The starting design is a 65-residue helical minibinder, and it has no well-defined modelled position on its target, a cyclic nucleotide-binding domain-containing protein from Barnesiella. Every structure and binding outcome here comes from computation, not measurement.

Target: MNNYQIGAADFERLLSISKRVKFDKGEIIIEAEKVSDEIFLVESGLTRAYFWDAKGNEITEDFGVCGDFFASMFSYFKGEPAFLQYEAVTRMTLYSIRQTELEALCNESLTISNLFRTICLEQLYCLERKCKIFGKDDALNRYISLIKVRPQIVKEVPLKYIASYLGITQQSLSRLRASIKNL

Starting design: MTLKEKIKKAKKEVEDAIKKNAHTPEQEEKASKLRVLLGMAQHKDVPDENKKGILKAIKDTIASM

Co-folded model of the target and the binder:
Amino acid sequence: MNNYQIGAADFERLLSISKRVKFDKGEIIIEAEKVSDEIFLVESGLTRAYFWDAKGNEITEDFGVCGDFFASMFSYFKGEPAFLQYEAVTRMTLYSIRQTELEALCNESLTISNLFRTICLEQLYCLERKCKIFGKDDALNRYISLIKVRPQIVKEVPLKYIASYLGITQQSLSRLRASIKNL
Amino acid sequence: MTLKEKIKKAKKEVEDAIKKNAHTPEQEEKASKLRVLLGMAQHKDVPDENKKGILKAIKDTIASM
Repeated sequence: MNNYQIGAADFERLLSISKRVKFDKGEIIIEAEKVSDEIFLVESGLTRAYFWDAKGNEITEDFGVCGDFFASMFSYFKGEPAFLQYEAVTRMTLYSIRQTELEALCNESLTISNLFRTICLEQLYCLERKCKIFGKDDALNRYISLIKVRPQIVKEVPLKYIASYLGITQQSLSRLRASIKNL
Repeated sequence: MTLKEKIKKAKKEVEDAIKKNAHTPEQEEKASKLRVLLGMAQHKDVPDENKKGILKAIKDTIASM
């Protein structure tokens, strides 16, 4: 079993191919229907990923916080226009890494290549977990999981986006929040 | 100490170090590095062995401040 371990020198190499960029609240980081060949690493702040359903409603797919990588998988790997839009929910500072530079670094460093592989496996796990949620878990369980695993999102994200993420109305979310207060 | 306890301790140490030291461009760069390293250490899907290396990188970065 290969032991993946990022150290200070590896992190400096990753940052050396990156640009530190800032986004104000409400700015678009990855615009839907446009190609984005960058991967982003969150230094501070919070982003949300969303798309529109057939009726034009925004569907929040996930959130990103400090330490998360995110990219358009359509664009990054296939060169296709992004499906998900990424918006800064708060003011953000990010590291932006171009696809070609990251691939070159991965070819030179097994440690960084293993980091990227772990990120990809995590995305596959998240996709499978979302399939389970839509087929099995109710909104209460999903909200409890959000509180336990990602408390920053519950603290900082407007309730409308949390409700969209859970697939319920904001009114229903308010009732869920009241019901777990006794936990 | 468990790994979770080490990460909680590292979080406090990072916050204290940033509050104390980050006033020059060089210190701000180290603060930026610490924020990302801490985020990665708290990442739900990073293997525990990789988190150990990240915690060492945090300690070394604080020591250089």

Each round makes one or more swaps in the template, the best design so far, and is judged against it.

What does S32T/V36A do in the binder's second helix?

Prediction: Binding weakens. One swap adds a methyl group and the other trims a hydrophobic side chain. Neither design settles on the target, so contacts cannot explain the difference.

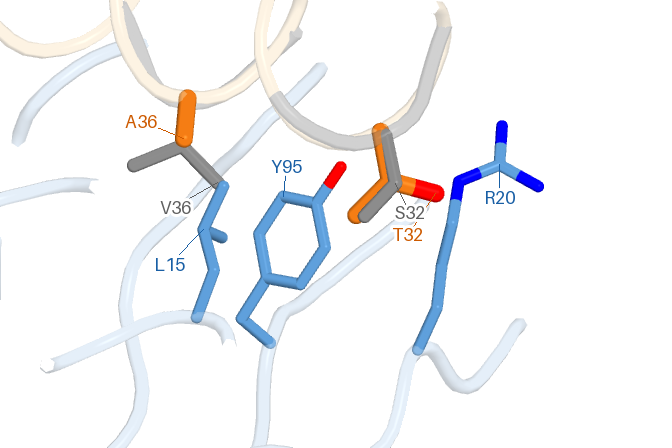
S32T/V36A near target L15, R20 and Y95, with the old binder laid onto the new pose, old side chains gray, new ones orange and target residues blue. These views use one predicted model apiece and draw its polar contacts as dashes; some don't hold up in repeat predictions, and the text doesn't count them.

How does K52I fare in the third helix?

Prediction: Affinity is about the same. Trading a charge for a branched hydrocarbon leaves the placement uncertain, and the starting design remains the template.

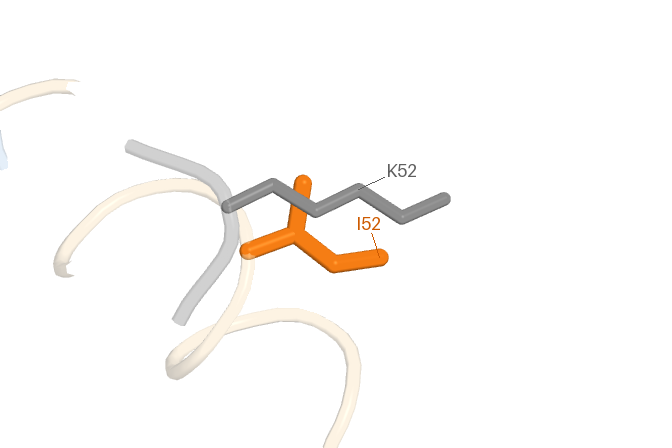
K52I, with no target residue close enough to draw.

What about V46A, in the loop between those helices?

Prediction: The design is far more likely to bind. It now takes a definite position, with A46 just grazing target E122. So faint a contact hardly explains the gain; perhaps the smaller side chain lets the loop settle. V46A enters the template.

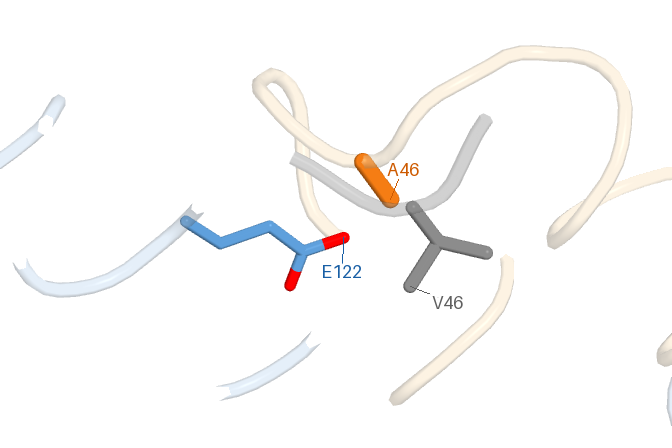
V46A with target E122.

What happens when G39S/G53Q gives two helical glycines side chains?

Prediction: Affinity is far lower. Binder G39 lightly brushes target C66 and G67, and binder G53 does the same at target Q5 and I6. With the swaps, the defined pose disappears. Crowding is plausible, but either swap could be responsible.

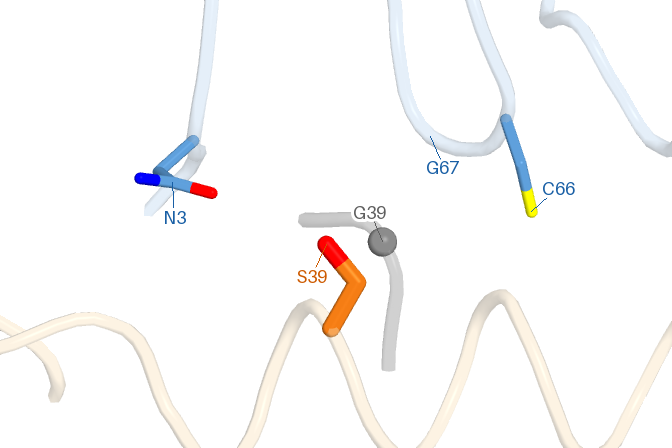
G39S with target N3, C66 and G67.

How does the third helix respond to I54K?

Prediction: Binding is weaker. A glancing contact with target I6 gives way to one with target Y4, while binder M40 gains packing against target L41 and F69. These changes do not explain the loss, though a charge may disturb the binder's own packing.

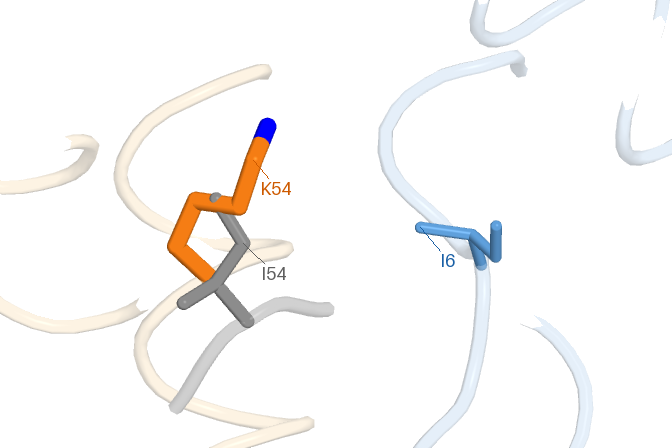
I54K with target I6.

What follows from S32A/M40L in the second helix?

Prediction: The design is less likely to bind. Binder S32 hydrogen-bonds to target R20, E43 and Y95, whereas alanine, lacking the hydroxyl, only rests against E43. Binder M40 lies against target F11 and G67, but leucine keeps only G67. Binder D45 also loses touch with target C126. Either swap could account for the decline.

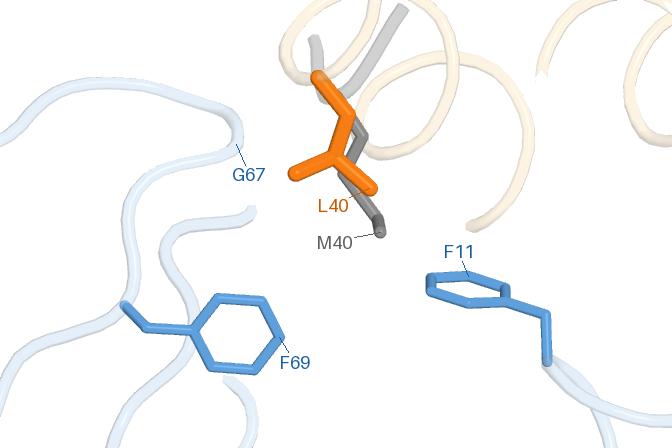
M40L with target F11, G67 and F69.

And M40N on its own?

Prediction: Binding weakens sharply, and the binder no longer has a reliable placement. Short, polar asparagine is probably a poor substitute for methionine's long, flexible, nonpolar chain beside the ring of target F11.

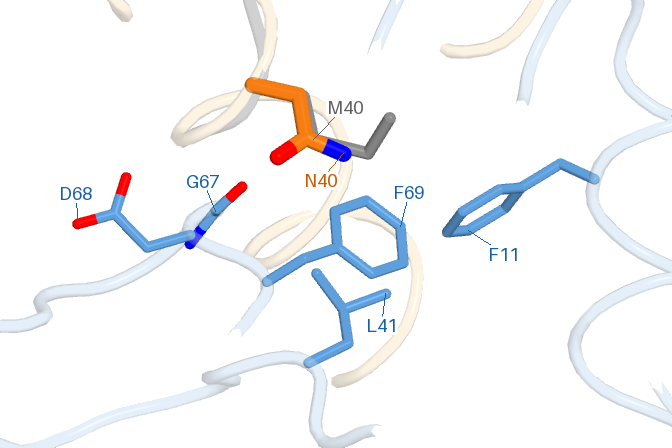
M40N overlaid on the template's pose, with target F11, L41, G67, D68 and F69.

What does K44P/D45F do to the loop?

Prediction: Binding strengthens. Binder K44's hydrogen bond to the backbone of target K148 is replaced by proline packing against target V149 and R150. Binder F45 gives up aspartate's salt bridge with target R129 but lies against that residue and V149, keeping the contacts with Y125 and C126. Binder A57 also meets target G7. This patch seems to favor nonpolar rings, although the credit cannot be divided. Both swaps join the template.

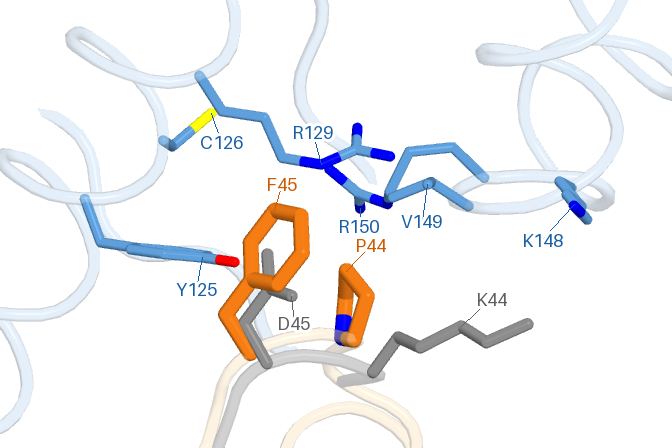
K44P/D45F with target Y125, C126, R129, K148, V149 and R150.

How does L37E play out in the second helix?

Prediction: Affinity is lower. Both leucine and glutamate sit against target F11, so the contact survives. The likely cost is its chemistry, since a carboxylate sheds water reluctantly and gains little from an aromatic face.

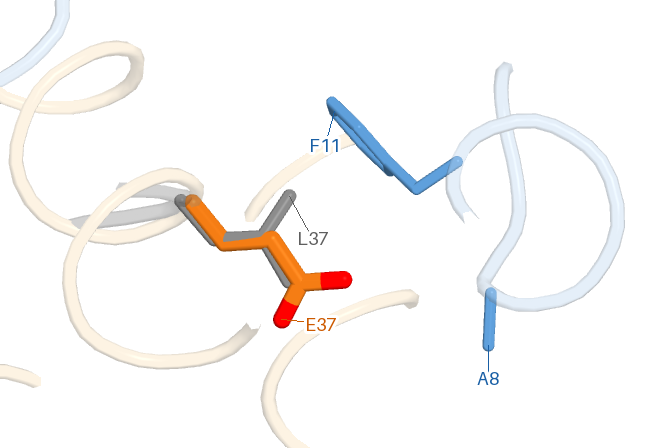
L37E with target A8 and F11.

What comes of G39K, in the same helix?

Prediction: The design is much less likely to bind and loses its settled position. This time the change at binder position 39 is isolated. Glycine probably lets the helix approach target C66 and G67 more closely than lysine allows.

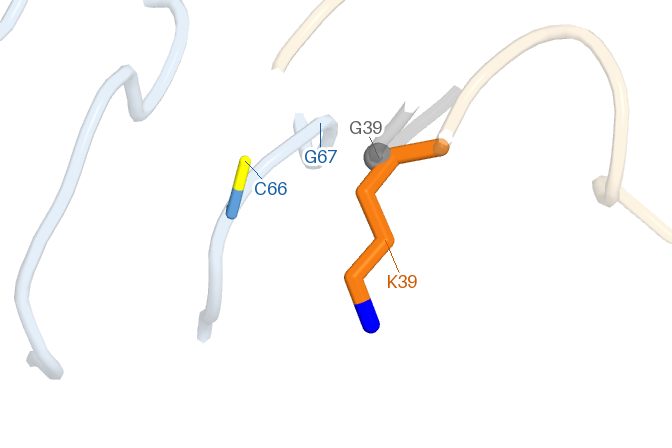
G39K with target C66 and G67.

Back in the loop, what is the effect of H43N?

Prediction: Affinity is higher. Histidine only skims target D68 and E122, while asparagine forms a hydrogen bond to E122. Its compact amide appears better placed to donate to that carboxylate, and H43N is carried forward.

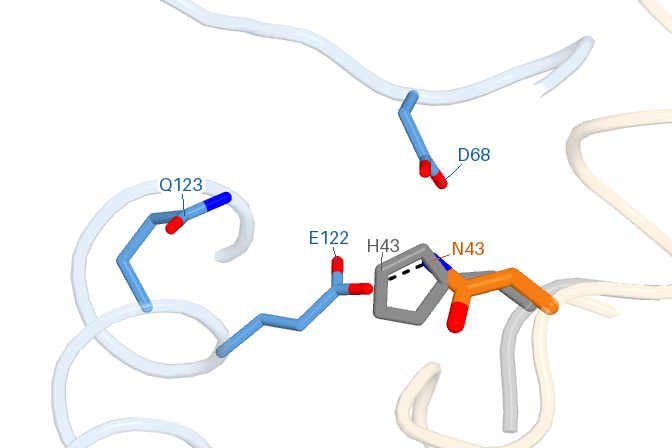
H43N with target D68, E122 and Q123.

How does K33M fare in the second helix?

Prediction: The design is more likely to bind. Lysine makes a salt bridge with target E12 and a hydrogen bond to the backbone of target A8, while lying along F11, E12 and L15. Methionine gives up the polar bonds and nestles against all of these residues, and binder K30 takes over the salt bridge with E12. A largely nonpolar site thus gets an uncharged occupant while E12 keeps a partner, which may explain the gain. The template now includes K33M.

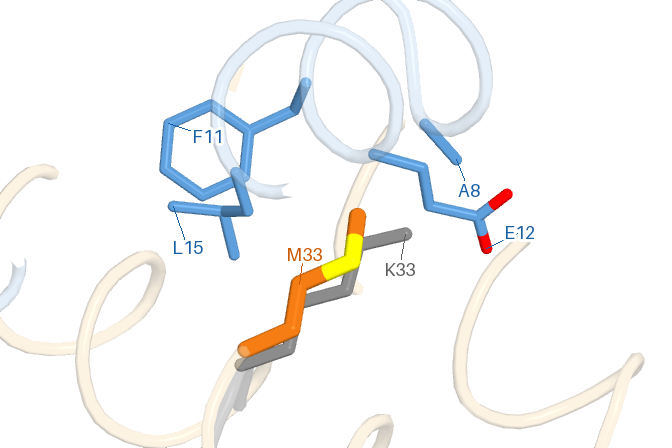
K33M with target A8, F11, E12 and L15.

What about M65L, at the binder's C-terminus?

Prediction: Binding is essentially unchanged. Neither side chain makes lasting contact with the target, and the template keeps methionine.

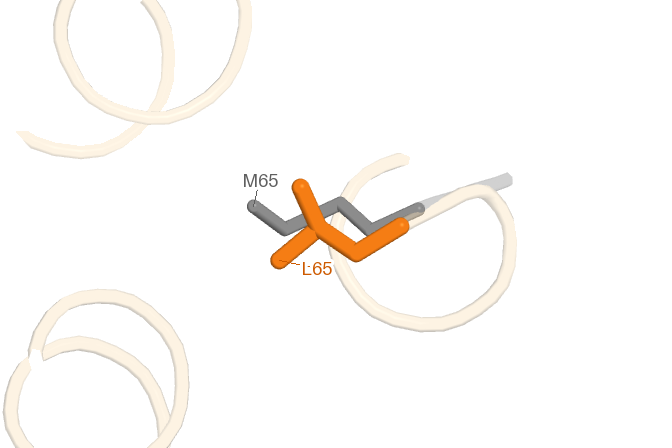
M65L, with no target residue within drawing distance.

What does E26D do early in the second helix?

Prediction: Affinity stays about level. The swap shortens the side chain and preserves its charge, and neither version steadily engages the target. The template is unchanged.

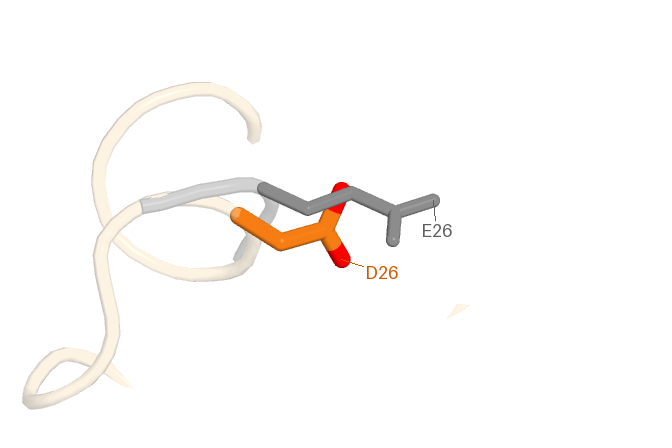
E26D, with no target residue near enough to show.

How does the same helix respond to V36F?

Prediction: Binding weakens. Valine fits against target F11, L41, E43 and Y95. Phenylalanine keeps F11 and L41 but trades the others for G67 and F69. Binder A57 reaches target F11, while binder K30 loses its salt bridge with target E12. The large ring probably shifts the helix out of its preferred seat.

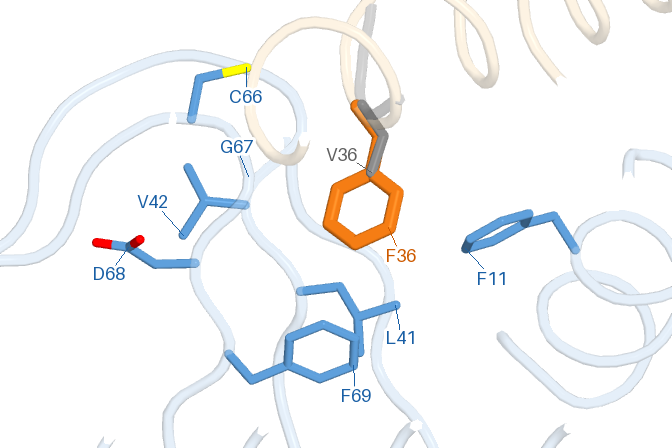
V36F with target F11, L41, V42, C66, G67, D68 and F69.

What happens with G39Q/P47G, in the second helix and the loop?

Prediction: Affinity is much lower. Binder Q39 presses against target C66, and binder G47 replaces proline's packing on target E122 with a backbone hydrogen bond. Binder E28 loses its salt bridge with target R20, although like-charge pairings also disappear (binder E28 with target E43, binder R35 with target R20). Crowding at position 39 would fit the earlier rounds, but a more flexible loop could contribute too.

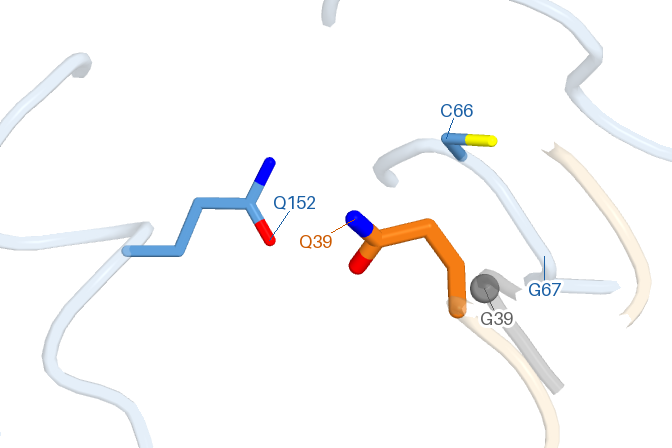
G39Q with target C66, G67 and Q152.

The best design overall is the template carrying K33M/H43N/K44P/D45F/V46A. It has a well-defined modelled interface and is predicted to bind far more strongly than the starting design.

Final design: MTLKEKIKKAKKEVEDAIKKNAHTPEQEEKASMLRVLLGMAQNPFAPDENKKGILKAIKDTIASM

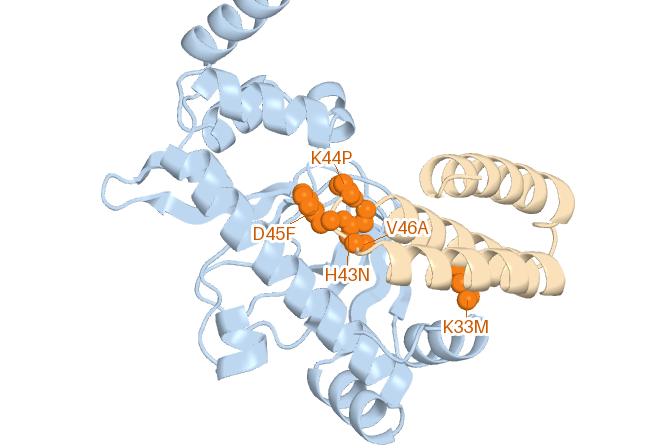
The final complex, with the target pale blue, the binder pale orange and side chains that differ from the start as orange spheres.

For this target, the predictions favor a helix with a nonpolar face around target F11. On the binder, that means flexible methionines at 33 and 40, leucine at 37 and a modest valine at 36, with glycine at 39 beside target C66 and G67. Polar contacts border this face: binder S32 bonds to target R20, E43 and Y95, and binder E28, K30 and R35 pair with target R20, E12 and E43, respectively.

In the following loop, the predictions favor an amide at binder position 43 for target E122, a small alanine at 46, and proline and phenylalanine together at 44 and 45, covering the patch formed by target Y125, C126, R129 and V149. They disfavor a bulky ring at binder position 36, an acid at 37, a short polar residue at 40 and lysine at 54. Every design with a side chain at 39, alone or with another swap, has far lower predicted affinity.